Q: Which surface of the target does the binder cover?

A: The target is a bacterial antibiotic biosynthesis monooxygenase. The binder, an antibody Fv, covers a patch of helices and loops where aromatic and proline rings lie among charged side chains. All structures and binding effects here are computed, not measured.

Q: The target sequence is: MILRAWTGRIRTADEAEYAAYIEATGGREYLATPGCLGWQMIFRDLGDGTSEVSTLSWWTGMDAIHGFAGPEPERAVYYPEDDRFLLDRPPQVRHHRVVAGALPTGG

The starting Fv is: VH: QVQLVQSGAEVKKPGASVKVSCKASGYTFGPSTIHWVRQAPGQGLEWMGRILYVLGWTKYAPRLQDRVTMTRDTSTSTVYMELSSLRSEDTAVYYCARFPIRPWQKDYWGQGTTVTVSS VL: DVVMTQSPLSLPVTLGQPASISCKSSQSLLDRNGYTKLNWFQQRPGQSPRRLIYEVSKRDSGVPDRFSGSGSGTDFTLKISRVEAEDVGVYYCMQSTYDPYTFGQGTRLEIK

Co-folded model of the target and the binder:
């Protein structure tokens, strides 16, 4: 099992609109991609009017991630209106081998 | 099979409006953007704008933004382009296209809709 | 707006010979993610356009390997190593780095 982690920065005032935008775009595509086991979006208020945002997605393996991200899996998948929101973005997406843990049950 | 099917040819007088439809068949548009590109007779391609299908957010070419409106109907998997205050120089073939968000995916184009503006 | 300038505008070619089309942009097409969004489209007679090349040099699925793209900065080239009869049509470069998206004028490829 692989965790794909992307982290960027947005204006705190935009958190709700950005979350709805990502749910309608990338979130829908995660759930539609074979081998995606789940995803979450998380925010951290940085205290300066901006927030760190991460998308976390769990995958059966790198073959499934290739189906989502194409032949260059460290490349982020950006959506058409990302430039309205993103103040910072990483040069690469990181993949982590999941070796231990338990996910929260229920909703 | 993925298809974009556009409405039929239109003949209009100067000052009128035209509304062209573009319907997805064989898939839903999903989180894609749908672009409109026109081509005057014997001329090149001109990008008119785009609509983010799932949210209805639009971006228009500055030279057209006061005359063009793009909308969608998610219940019928259809997008529309309306061009108002028509002029003879708006005579063109109008294409809808899905440009892929993930750049390694295919583009898809409608068959084109001929709009003729004549007095 | 980013101006895209193609040359030549008319390109008569003998079957089996190479063809080369130049495209120059009025500014760099490198986006904030490190990608150069220069595309090449083909429009066969009487048909809708289709994309051949994205991000300067990457071929779309199903595009023959005789098509290749190259370039950097503001100067880009589409090459066809051996022109076939089915290659007749108009070729457009297009930038999608900046709004509005802009096309070159087109290059009409014909068999002489």

How are residues named?

A: H: and L: mark the binder's heavy and light chains, and target residues have no prefix. Numbering is sequential along each chain.

Q: What does L:K58->F do in CDR-L2?

A: Predicted binding is unchanged. Phenylalanine trades a salt bridge with E72 for packing against it, and removes a positive charge near R75. These effects may offset each other.

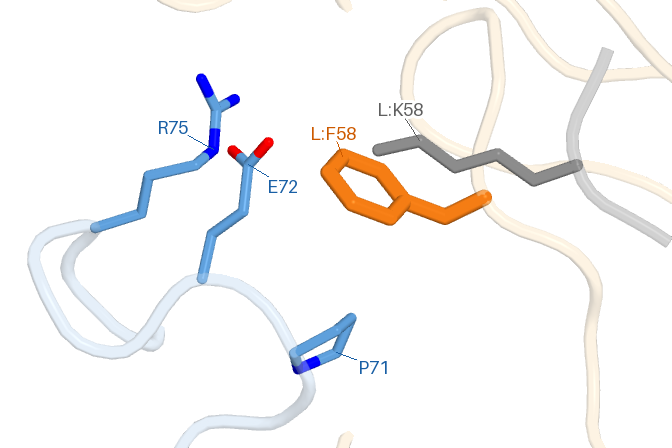
L:K58->F beside P71, E72 and R75, with the old side chain gray, the new one orange and target residues blue. These views use one predicted model apiece and draw its polar contacts as dashes; the description keeps to bonds found in a majority of the models.

Q: And H:W57->E, in CDR-H2?

A: That mutant ranks far lower. Tryptophan lies against Y21, E81, R84 and F85, whereas glutamate yields no reliable bound structure. Losing the ring and bringing an acid near E81 are plausible causes.

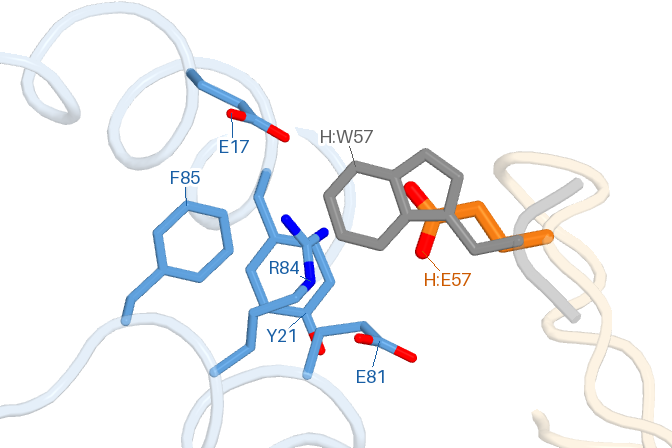
H:W57->E with E17, Y21, E81, R84 and F85.

Q: What about H:W57->I?

A: It is predicted to be neutral, although isoleucine retains only the E81 contact. The ring therefore seems dispensable, and glutamate's problem is more likely its charge or polarity.

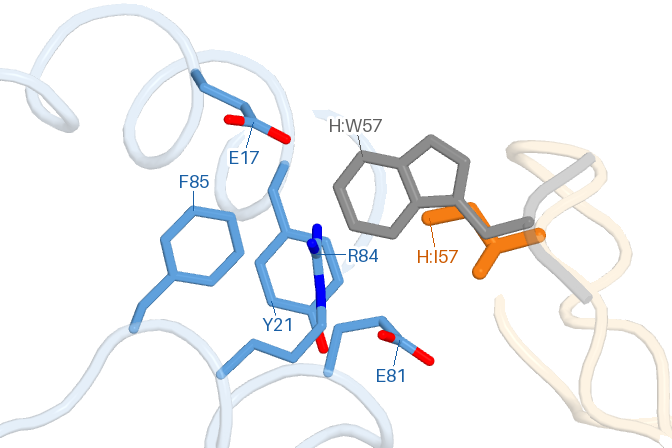
H:W57->I with E17, Y21, E81, R84 and F85.

Q: How does H:I101->L fare in CDR-H3?

A: It ranks about the same. Either isomer rests on Y79 and P80, suggesting some freedom in branching. The starting design is still the current lead.

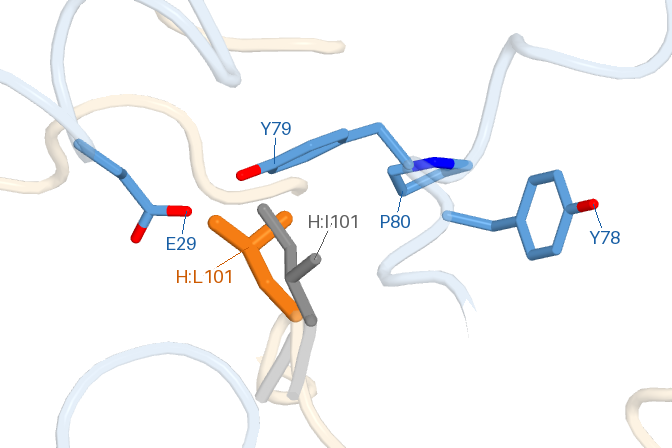
H:I101->L near Y78, Y79 and P80.

Q: What happens with H:S32->M in CDR-H1?

A: It ranks higher and becomes the current lead. Neither side chain touches the target consistently at this stage, so the benefit may be indirect. H:R50 gains packing against P80, and H:L52 against T25 and Y79, while H:T33 and H:I101 lose P80.

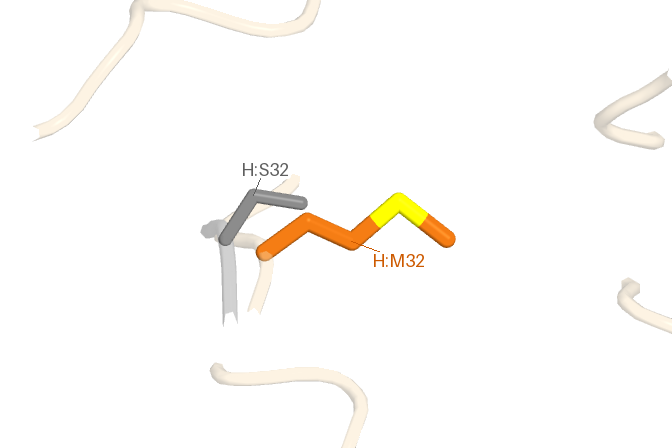
H:S32->M, with no target residue close enough to draw.

Q: And L:Y101->F, in CDR-L3?

A: Predicted binding is reduced. Tyrosine only grazes P80, and phenylalanine makes no lasting contact. The hydroxyl may help organize nearby side chains, but the contacts do not settle this.

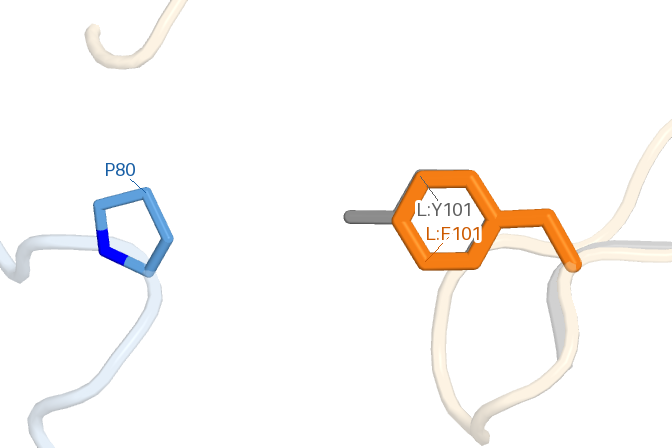
L:Y101->F beside P80.

Q: What about L:Y101->D?

A: This swap is also disfavored by the calculation. Aspartate loses the light touch on P80, and the recently gained H:R50 and H:L52 packing disappears. Since neither a plain ring nor a small acid substitutes, the whole tyrosine may play a supporting role.

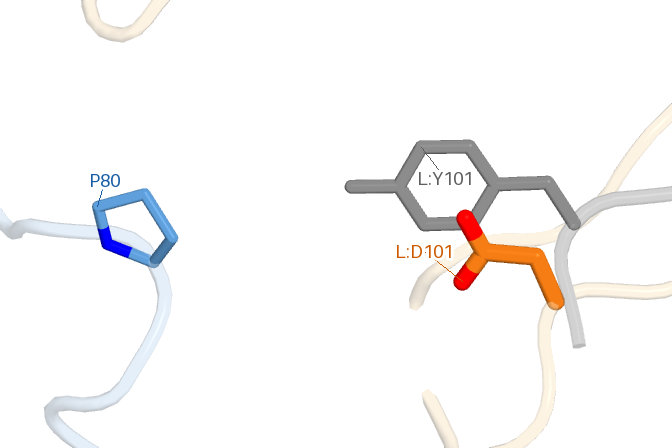
L:Y101->D beside P80.

Q: What does H:T33->Y do in CDR-H1?

A: Predicted binding is improved, and the swap joins H:M32 in the current lead. Threonine has no stable contact, while tyrosine reaches P80 and E81 and hydrogen-bonds to E81. A ring tipped with a hydroxyl plausibly suits a proline next to an acid. The loop's other contacts shift too: H:F29 meets R28 and L31, and H:M32 meets T25, as H:P31 leaves T25 and E29.

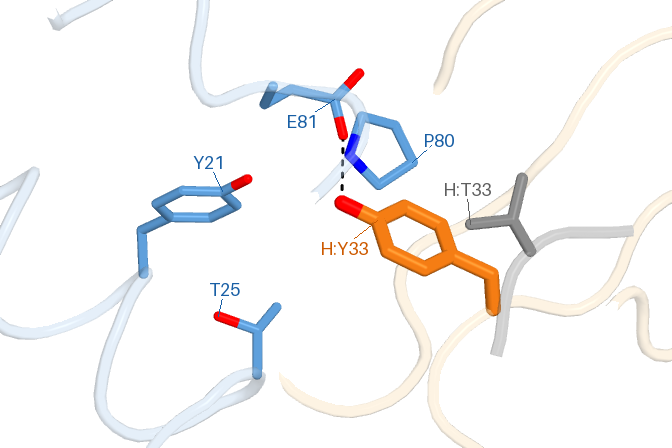
H:T33->Y with Y21, T25, P80 and E81.

Q: How about H:V54->P in CDR-H2?

A: It is predicted to be deleterious. Valine sits against A24 and R28, which proline only brushes, and the new H:F29 and H:M32 contacts are lost. Proline's constrained backbone may disturb how both loops sit.

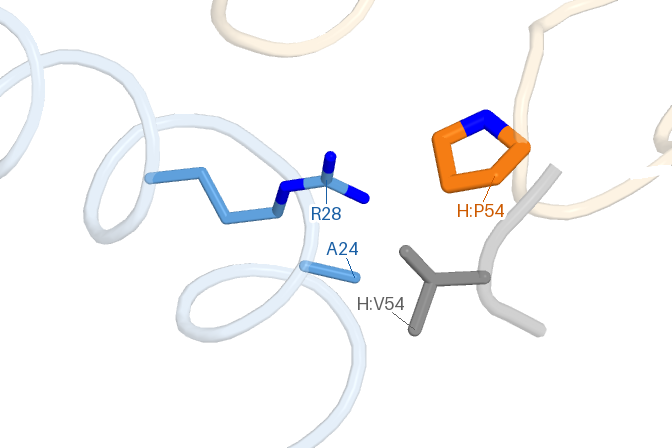
H:V54->P beside A24 and R28.

Q: And H:Y33->S?

A: The mutant ranks lower. Serine scarcely reaches E81, giving up the hydrogen bond and the P80 packing, while H:P31 returns to its earlier contacts. As with threonine, a hydroxyl on a short side chain seems insufficient, so tyrosine stays.

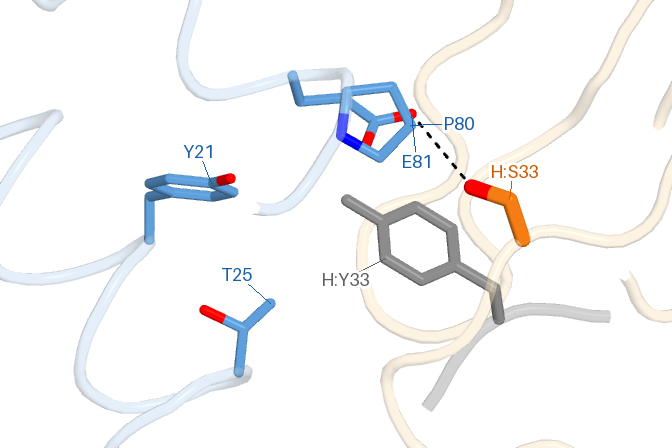
H:Y33->S with Y21, T25, P80 and E81.

Q: What comes of L:R32->K in CDR-L1?

A: Predicted binding is unchanged. Arginine forms a salt bridge with D83 but also lies against the positive R89, and lysine hardly engages either. Attraction and repulsion may be lost together.

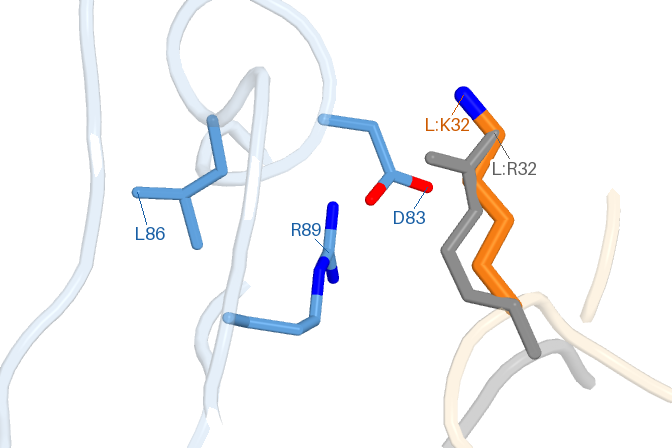
L:R32->K near D83, L86 and R89.

Q: And L:K58->R, back in CDR-L2?

A: It is predicted to be neutral. Arginine makes an E72 salt bridge that lysine lacks in the current lead, but remains near the positive R75. With phenylalanine also tolerated, that bridge appears to add little.

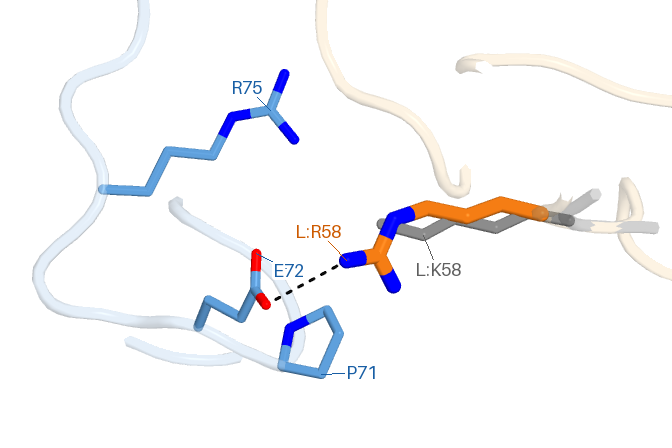
L:K58->R beside P71, E72 and R75.

Q: How does H:R102->H fare in CDR-H3?

A: It ranks level with the current lead. Histidine keeps the packing against E29, F68 and V77 and the hydrogen bond to the F68 backbone. Hydrogen bonds to E29 and Y79 replace the E29 salt bridge, which may explain the even trade.

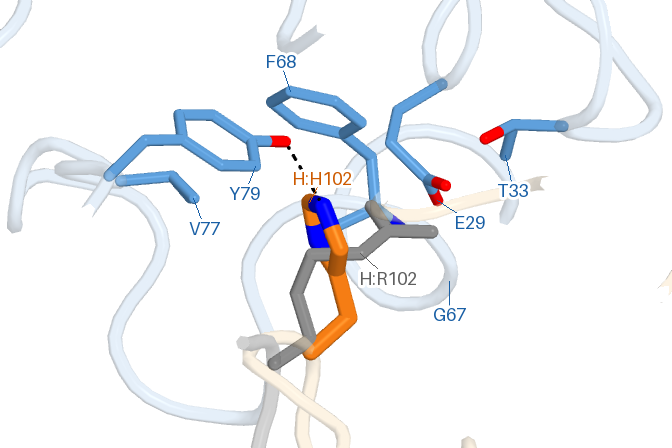
H:R102->H among E29, F68, V77 and Y79.

Q: What about H:W104->F in the same loop?

A: The calculation favors it, and it enters the current lead. Tryptophan covers F68, A69 and G70 and hydrogen-bonds to the G67 backbone, while phenylalanine touches only G70. However, H:R102 takes over the bond to G67, and H:P103 settles onto A69 and G70. The smaller ring may let the whole loop fit better.

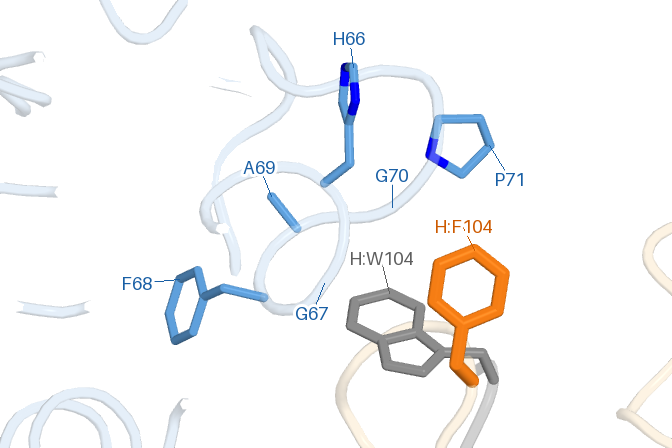
H:W104->F along G67, F68, A69 and G70.

Q: And H:V54->L in CDR-H2?

A: Predicted binding holds steady. Leucine meets A24 and R28 as valine does, so there seems to be room for a larger aliphatic group, but no reward for it.

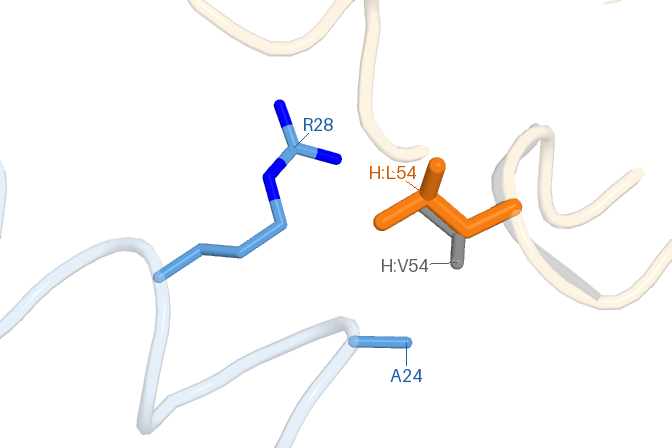
H:V54->L beside A24 and R28.

Q: What does H:F29->Y do in CDR-H1?

A: The swap is predicted to be neutral. Tyrosine keeps the packing against R28 and L31 but loses the A32 contact and the hydrogen bond between its own backbone and R28. The shared ring may be what counts.

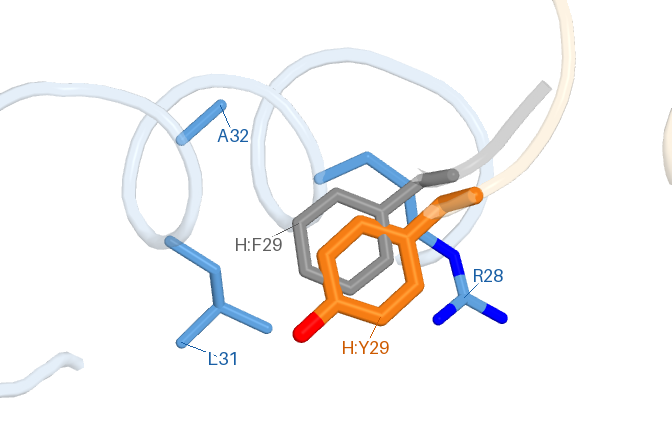
H:F29->Y near R28, L31 and A32.

Q: How about L:Y35->M in CDR-L1?

A: It ranks about the same. Tyrosine lies against R75 and Y78 and hydrogen-bonds to the A76 backbone, whereas methionine merely skims R75. L:R32 regains its D83 salt bridge, but the contacts do not clearly explain the tolerance.

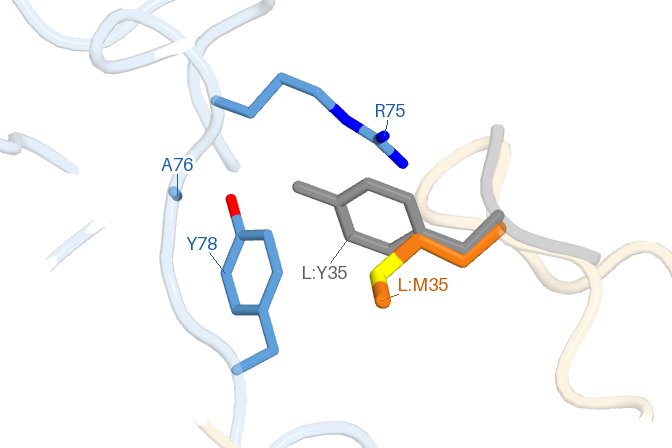
L:Y35->M with R75, A76 and Y78.

Q: Which design is best overall?

A: H:S32->M/H:T33->Y/H:W104->F, which ranks far higher than the start and has a confidently predicted interface. None of the neutral swaps is carried forward.

Its sequence is: VH: QVQLVQSGAEVKKPGASVKVSCKASGYTFGPMYIHWVRQAPGQGLEWMGRILYVLGWTKYAPRLQDRVTMTRDTSTSTVYMELSSLRSEDTAVYYCARFPIRPFQKDYWGQGTTVTVSS VL: DVVMTQSPLSLPVTLGQPASISCKSSQSLLDRNGYTKLNWFQQRPGQSPRRLIYEVSKRDSGVPDRFSGSGSGTDFTLKISRVEAEDVGVYYCMQSTYDPYTFGQGTRLEIK

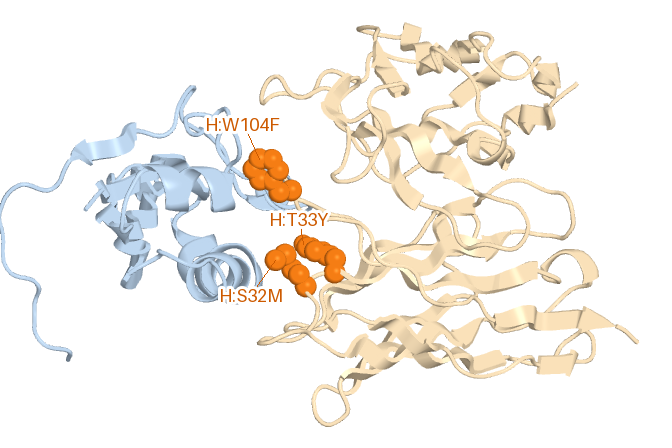
The final complex, with the target pale blue, the binder pale orange and the side chains changed by H:S32->M/H:T33->Y/H:W104->F as orange spheres.

Q: So what does this target want from a binder?

A: The predictions favor an interface carried mainly by the heavy chain. In CDR-H1, that means tyrosine at H:33 to reach P80 and E81, and methionine at H:32, which ends up against T25, E29 and Y79. Either phenylalanine or tyrosine serves at H:29. CDR-H2 covers the helix around Y21 and A24 with hydrophobic groups, including valine or leucine at H:54, alongside tryptophan or isoleucine at H:57.

In CDR-H3, they favor an aliphatic H:101 over Y79 and P80, an H:102 that can bond to both E29 and the F68 backbone, and phenylalanine over tryptophan at H:104. The light chain tolerates the swaps at L:32, L:35 and L:58, but does best with L:Y101 intact despite its marginal contact. The predictions argue against an acid at H:57, proline at H:54 and a short side chain at H:33.